# Side-chain substitutions in a minibinder for an ABM domain protein

The target is a bacterial ABM domain-containing protein.

Target sequence: MPHILEMPCFKIKDGVSEADFLRAHEKFNREFMSKQKGYVSHSLIRNGAKWFDVAVWDSVASKQKAYIDIYKYDGIEEYMSFIDQEGTDDDIPLYTVVTTY

Starting binder sequence: MSEKRRKVFEKAPAAVDENPGAGLQFVVKLAKSGEFNFYEILWFIVEMRKAERRRERRRRRKR

Co-folded model of the target and the binder:
């Protein structure tokens, strides 16, 4: 089954320390994302004030289960407190990973 | 915020008020629809958890 990739785009809140946000993102990955069945990789990239959270899963089903299981993750509200709700992109492309070298 | 996302956020409190577990079931429905990206799902979860806390406070006051 081909891996799939999603890269939602967002902004962090005005006045948030980037270092604080990066620590929160690392914590979110360590405590939740990296432990999920079907997790392949999780990369944070940026272009100026736009951030992209690049997640690769081994299947759509694994991605869907992880998104649902976040409901039970105690740290999710803390993580999302760094994110600007109005700056979160509505784009929903889902990509198929054709090749990785 | 898009109009689609705003309309869904407006429905979140009512979904939680209907019964225990309604918040999780709402998130399951949204996740399976394929209409929302990862961070949109995260925002819905935050709103559902907030609504659950409000429901708990209302139930405690009935005495």
């Amino acid at each position: 089954m081909p891996h799939i990739l999603e890269m939602p785009c967002f902004k962090i809140k005005d006045g948030v320390s980037e270092a604080d946000f990066l620590r929160a993102h690392e914590k979110f990955n360590r405590e939740f994302m990296s432990k999920q069945k079907g997790y392949v990789s999780h990369s944070l990239i940026r272009n100026g004030a736009k951030w992209f959270d690049v997640a690769v899963w081994d299947s759509v089903a694994s991605k869907q289960k992880a998104y649902i299981d976040i409901y039970k993750y105690d740290g999710i509200e803390e993580y999302m407190s760094f994110i600007d709700q109005e700056g979160t992109d509505d784009d929903i492309p889902l990509y198929t990973v054709v090749t990785t070298y | 915020m898009s109009e689609k996302r705003r309309k869904v956020f407006e429905k979140a409190p009512a979904a939680v008020d209907e019964n225990p577990g309604a918040g999780l079931q709402f998130v399951v429905k949204l996740a399976k629809s394929g209409e929302f990206n990862f961070y949109e799902i995260l925002w819905f979860i935050v709103e559902m958890r907030k609504a659950e806390r409000r429901r708990e406070r209302r139930r405690r006051r009935k005495r």

All structures and binding effects described here are computed predictions, not measurements.

## Candidate 1

F38→Y, L42→R and R49→K, all in the binder's third helix, reduce predicted binding. Y38 loses the phenylalanine's packing on target F28 and I70. R42 reaches target D53 for a salt bridge, but puts a charge among nonpolar I70, I76 and M80, which is probably costly. K49 gives up the salt bridge to target E77. The starting design remains the reference, meaning the best so far.

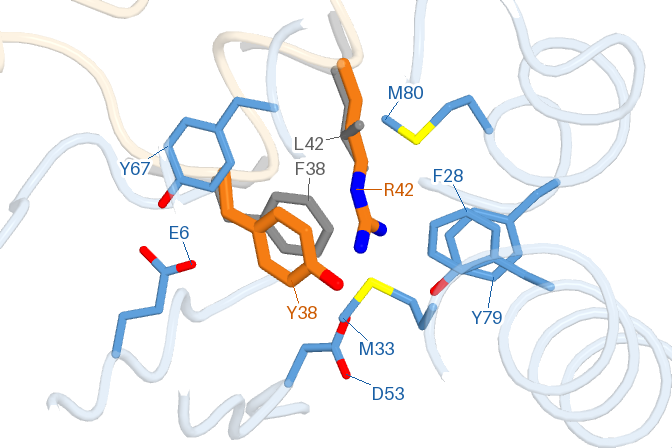
F38→Y and L42→R near target F28, D53 and M80, with old side chains gray, new ones orange and target residues blue. Here and below, any dashes link polar atoms that lie close in one sampled model; the text follows the consensus of the predictions, so the two can differ.

## Candidate 2

With L42→P, I45→M and R49→Q, the modelled interface deteriorates. P42 keeps the leucine's partners, but proline lacks a backbone NH and probably strains the helix. M45 loses target I70, while neutral Q49 loses the E77 salt bridge and the hydrogen bonds to the backbone of target Y71 and Y73.

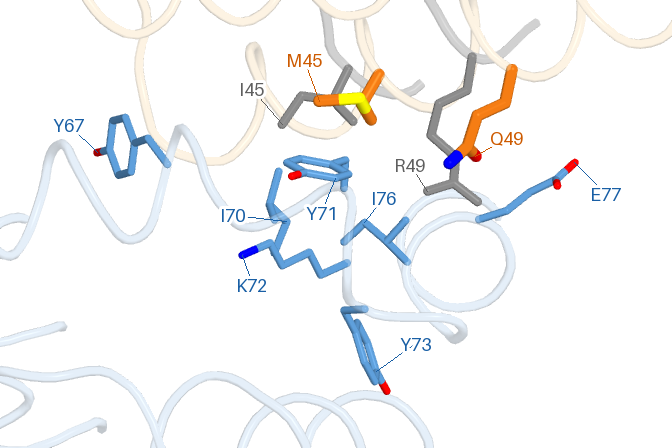
R49→Q and I45→M beside target I70, Y71 and E77.

## Candidate 3

F38→Y with V46→K comes out far behind in the prediction, with no reliable bound arrangement. V46 normally rests against target E77 and M80. Since Y38 still allowed a modelled complex in candidate 1, I suspect the lysine fits poorly beside M80, though neither substitution is tested alone.

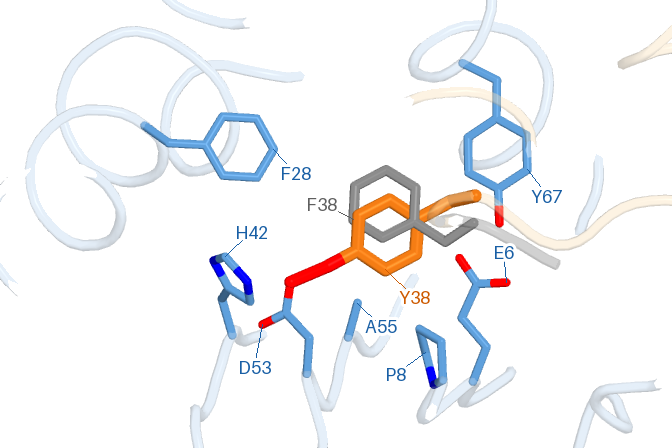
F38→Y with target E6, P8, F28 and Y67.

## Candidate 4

Predicted binding is reduced by L24→I, V28→T and K32→V in the second helix, together with R49→A. The first three keep much the same contacts with target Y71, I68 and Q64, respectively. Alanine is too short to reproduce the arginine's hydrogen bonds and salt bridge, making it the likeliest cause.

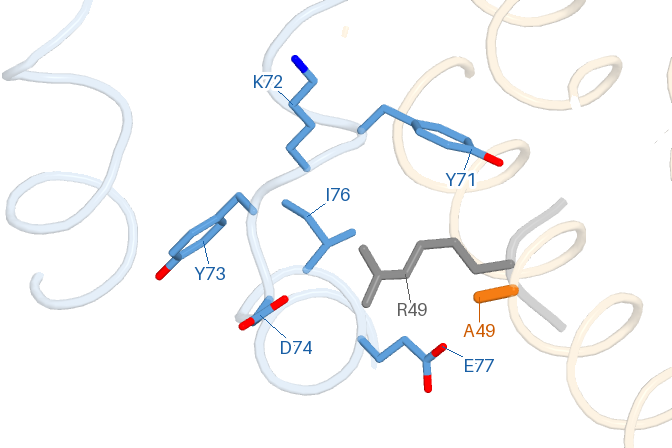
R49→A near target Y71, Y73 and E77.

## Candidate 5

S2→F and K32→R leave predicted binding essentially unchanged. Near the binder's N-terminus, F2 trades a backbone hydrogen bond to target D90 for packing on E86 and D90. R32, like the lysine, only grazes target Q64. Neither is carried forward.

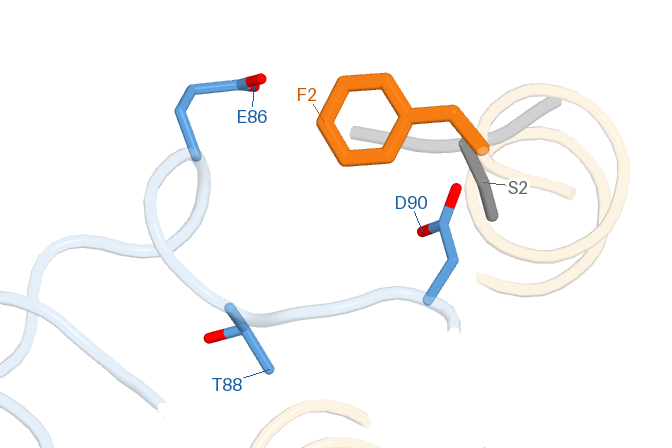
S2→F beside target E86, T88 and D90.

## Candidate 6

The combination F9→Y, E52→D and R53→E falls behind in the prediction. Position 9, in the first helix, has little target contact either way. The shorter D52 still hydrogen-bonds to target Y71 but stops packing on it. Reversing the charge at binder position 53 removes a salt bridge to target E77, a plausible penalty.

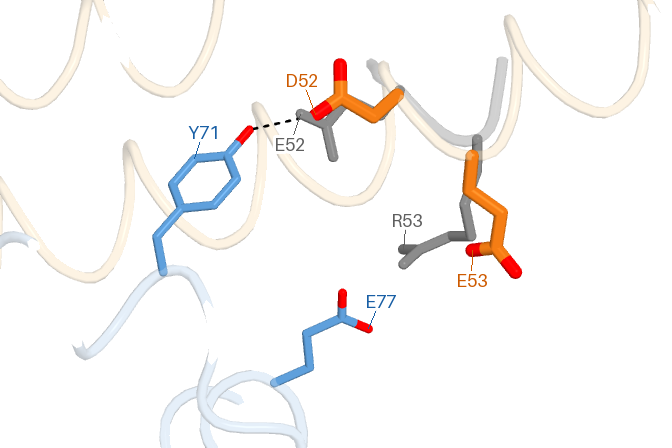
E52→D and R53→E with target Y71 and E77.

## Candidate 7

The modelled interface deteriorates with L24→D, G34→I, I45→V and R53→D. D24 sets a charge against target Y71, I34 in the loop just brushes target L94, and V45 loses target I70. The new aspartate at binder position 53 sits close to target E77, so an attraction probably becomes a repulsion.

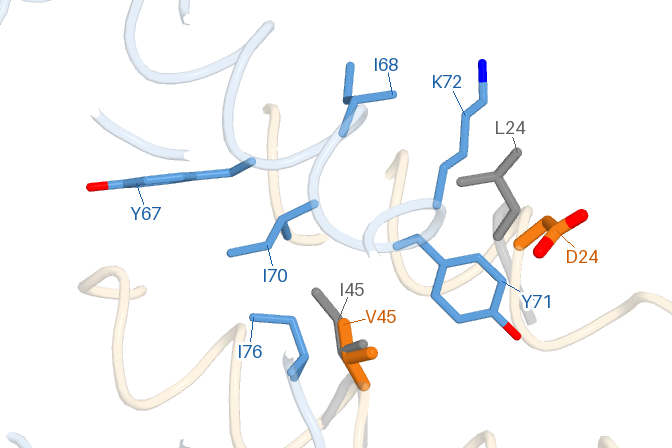
I45→V and L24→D around target I68, I70 and Y71.

## Candidate 8

K32→L plus V46→S reduces predicted binding. L32 makes only glancing contact with target Q64, as before. S46 keeps target M80 but loses E77, and binder Y39 and W43 also shed contacts. A small polar residue probably fills this spot less well than valine.

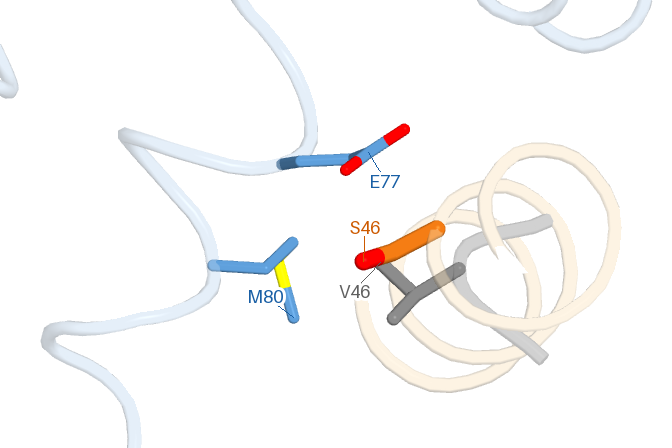
V46→S against target E77 and M80.

## Candidate 9

E35→A and W43→N come out behind in the prediction. Loop position 35 has no persistent target contact in either form. The tryptophan covers target M80, I83 and Q85 and hydrogen-bonds to T88, whereas asparagine keeps only Q85. Losing nonpolar bulk here is a reasonable explanation.

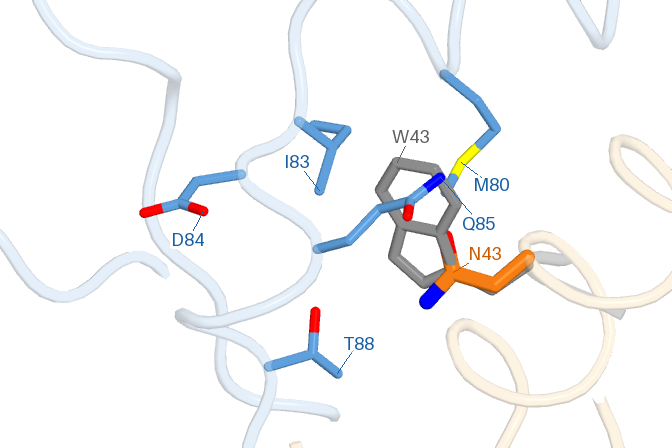
W43→N near target M80, I83, Q85 and T88.

## Candidate 10

A31→D, E40→Y and I41→R make the modelled interface deteriorate. D31 shifts from target I68 to Y67. Y40 removes a negative charge near target D90 but finds no lasting partner. R41 gains a salt bridge to target E6 while approaching the positive K63. Binder F38 also loses target M33 and I70, so the new charges may disturb nearby packing.

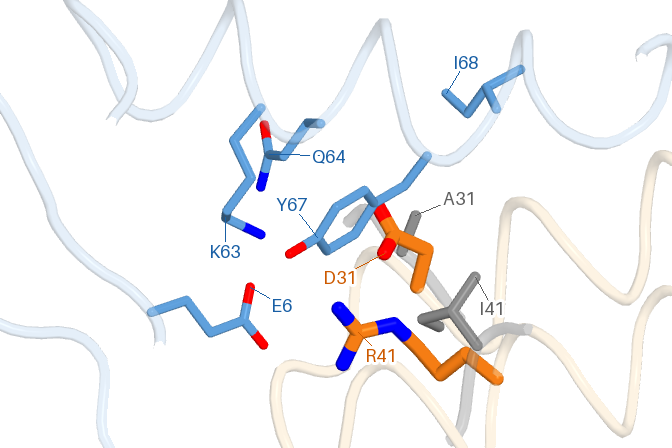
A31→D and I41→R among target E6, K63, Y67 and I68.

## Candidate 11

With K32→L and E35→L, the modelled interface improves. L32 now packs against target Q64, and L35, where the glutamate had no regular partner, lightly touches target I92. Binder E40 also no longer sits close to the charge of target D90. Nonpolar side chains seem to suit this edge, although L32 did not rescue candidate 8. Both substitutions enter the new reference.

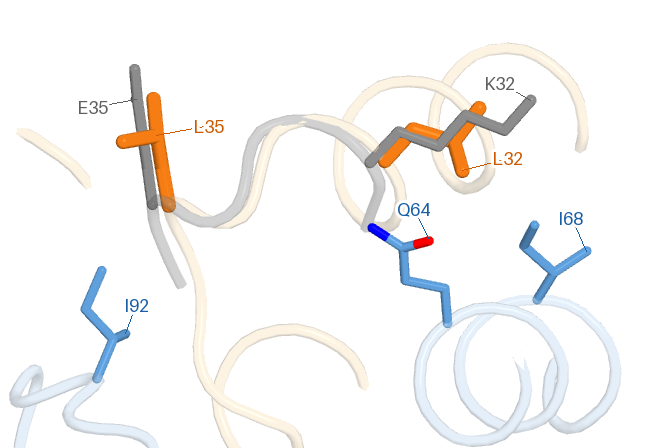
K32→L and E35→L with target Q64, I68 and I92.

## Candidate 12

V28→I, L35→A, Y39→D and E40→Y sharply reduce predicted binding, and no dependable complex emerges. The original Y39 sits among target P8, F10, Y79, M80 and I83 and hydrogen-bonds to D53 and Y79. Aspartate would remove the ring and bring a negative charge into this largely nonpolar pocket, which already holds an acid. It is my main suspect among the four.

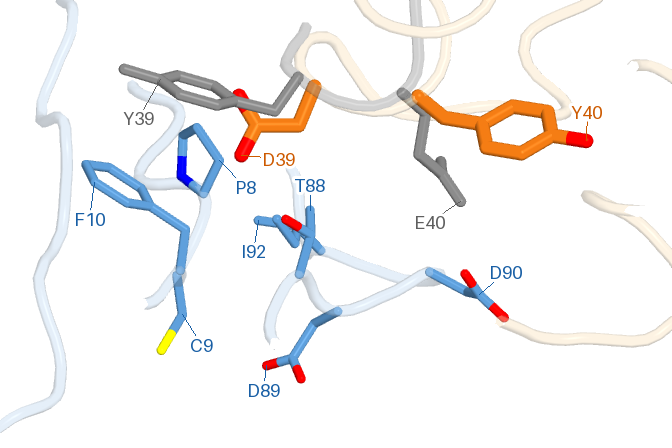
Y39→D and E40→Y near target P8, F10 and D90.

## Candidate 13

R5→K, V28→T and Y39→I come out behind in the prediction. In the first helix, K5 loses the arginine's hydrogen bond to the backbone of target T88, while T28 stays on target I68. I39 retains only target P8 and F10 and cannot hydrogen-bond through its side chain. Hydrophobicity alone seems insufficient for this pocket.

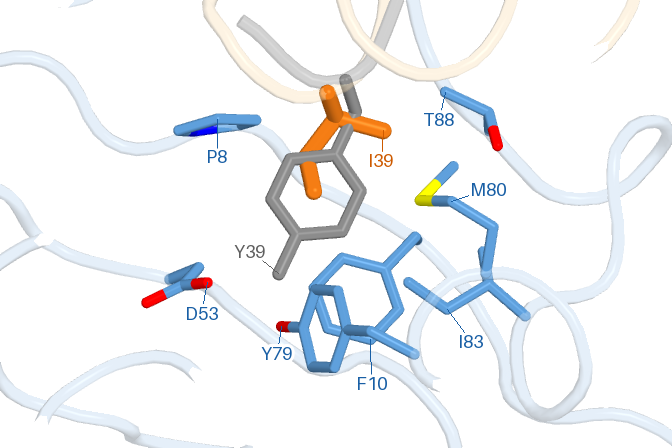
Y39→I among target P8, F10, D53 and Y79.

## Candidate 14

Predicted binding is improved by L42→M, W43→I, I45→V and R49→H. Flexible M42 keeps the leucine's partners and adds target F28 and Y79. The others give things up: I43 loses target M80, I83 and the T88 hydrogen bond, V45 loses I70, and H49 loses the E77 salt bridge, though it packs on Y71 and still bonds to its backbone.

Fuller packing at position 42 may outweigh these losses, but no candidate isolates it. All four join the reference, so neither W43 nor R49 is indispensable.

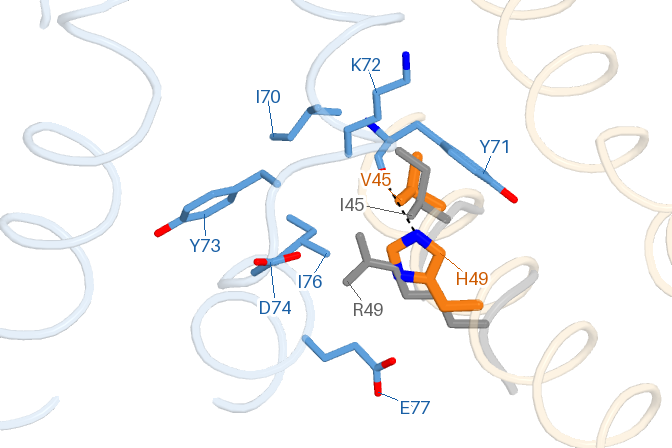
R49→H and I45→V beside target I70, Y71, I76 and E77.

## Candidate 15

The modelled interface deteriorates badly with S2→K, V27→Y, Y39→I and M42→L. K2 only skims the target around D90, while Y27 extends its contacts from target Y71 to Y67 and I68. I39 again lacks the hydrogen bonds to target D53 and Y79, and L42 no longer reaches F28. Weakening these neighboring anchors together may explain the large drop.

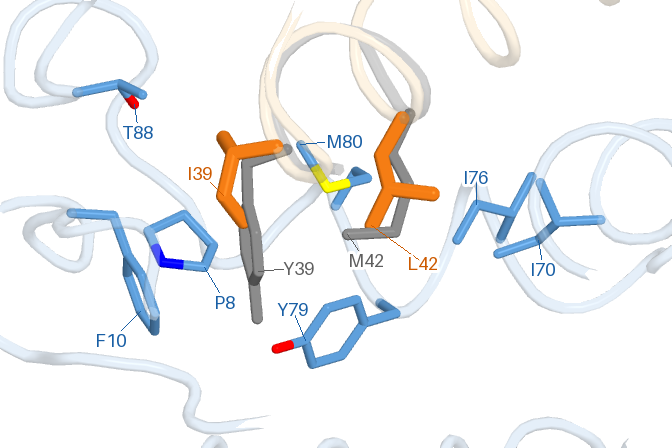
Y39→I and M42→L with target P8, F10, Y79 and M80.

## Candidate 16

N37→D and I41→D finish far behind in the prediction, leaving the binder without a convincing placement. In the reference, loop residue N37 hydrogen-bonds to the backbone of target D89 and D91, and I41 packs on Y67. Aspartate cannot donate side-chain hydrogen bonds as asparagine does, and added negative charge probably repels this acidic target loop.

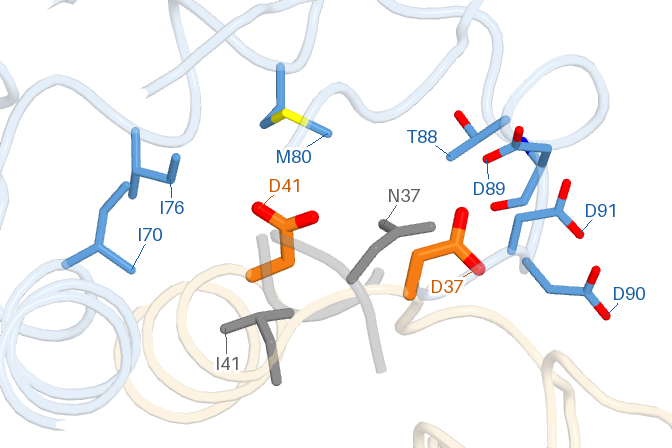
N37→D and I41→D laid onto the reference's pose, with target I70, M80, D89, D90 and D91.

## Candidate 17

Y39→T, E40→Q, M42→Q and H49→K reduce predicted binding. T39 makes only faint contact with the tyrosine's pocket, and polar Q42 loses target F28 and Y79. Q40 removes the like-charge pairing with target D90, and K49 adds packing on I76 and E77, but these apparently cannot compensate for a poorly filled center.

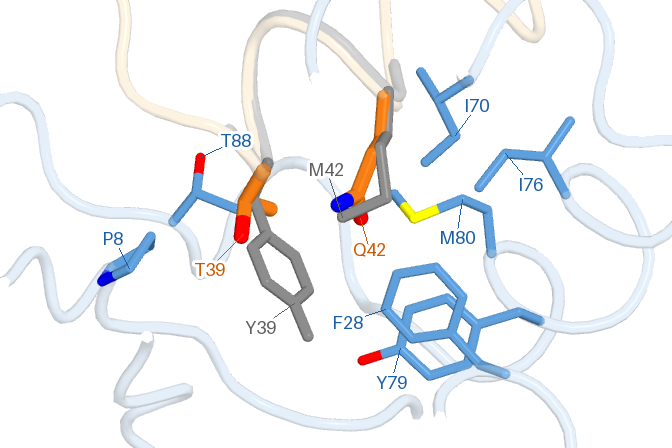
Y39→T and M42→Q among target P8, F28, Y79 and M80.

## Candidate 18

R5→K, F26→I and V28→T come out ahead in the prediction and become part of the reference. K5 hydrogen-bonds to the backbone of target D90 instead of Q85 and T88, and the backbones of binder M1 and S2 also bond to D90. Position 26 stays off the interface, and T28 keeps target I68. These contacts do not clearly explain the gain. K5 and T28 also appeared in candidate 13, which suggests that Y39→I was the liability there.

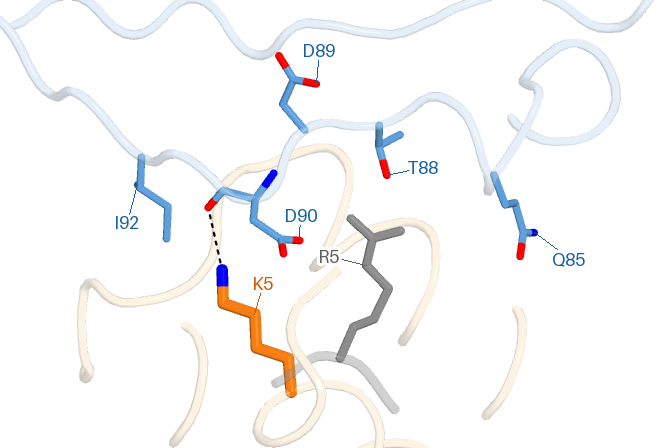
R5→K near target Q85, T88 and D90.

## Candidate 19

With L24→A, A31→S and F38→H, the modelled interface deteriorates. A24 still touches target Y71, and S31 trades packing on I68 for a hydrogen bond to the backbone of Q64. H38 hydrogen-bonds to target E6, D53 and Y67 but loses M33 and I70. The added polar contacts apparently do not repay the lost nonpolar packing.

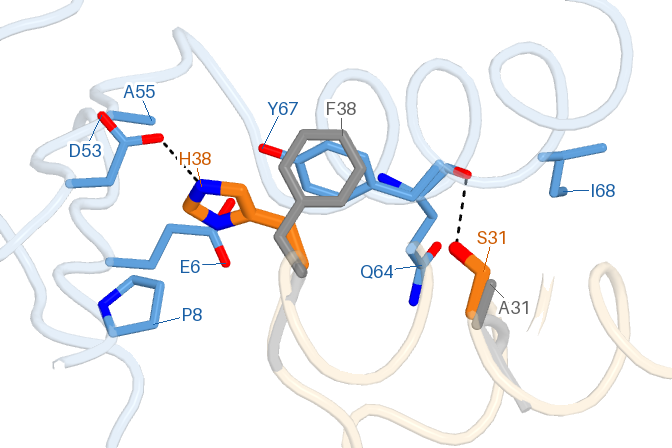
F38→H and A31→S with target E6, D53, Q64, Y67 and I68.

## The resulting design and what the target favors

Candidate 18 is the best overall, with a confidently modelled interface and predicted binding much improved over the start. It carries R5→K, F26→I, V28→T, K32→L, E35→L, L42→M, W43→I, I45→V and R49→H.

Final binder sequence: MSEKKRKVFEKAPAAVDENPGAGLQIVTKLALSGLFNFYEIMIFVVEMHKAERRRERRRRRKR

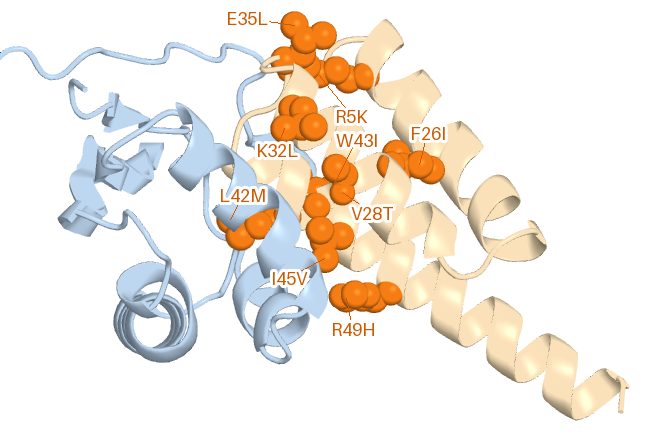
The whole final complex, with the target pale blue, the binder pale orange and side chains that differ from the start as orange spheres.

Because substitutions came in groups, preferences at single positions are inferences. The predictions favor a well-filled center built on the binder's third helix: phenylalanine at 38 against target M33, Y67 and I70, tyrosine at 39 to combine packing with hydrogen bonds to D53 and Y79, and methionine at 42 reaching F28 and Y79. Around these, they favor nonpolar side chains at binder positions 41, 43, 45 and 46, and leucines at 32 and 35.

At the edges, the predictions favor asparagine at 37 for the target's acidic loop and arginine at 53 opposite E77. Target Y71 is best covered by binder L24, V27, V45, H49 and E52. They disfavor replacing Y39, putting charged or small polar residues into the nonpolar center, proline within the third helix, and new acids facing target E77 or the D89–D91 loop.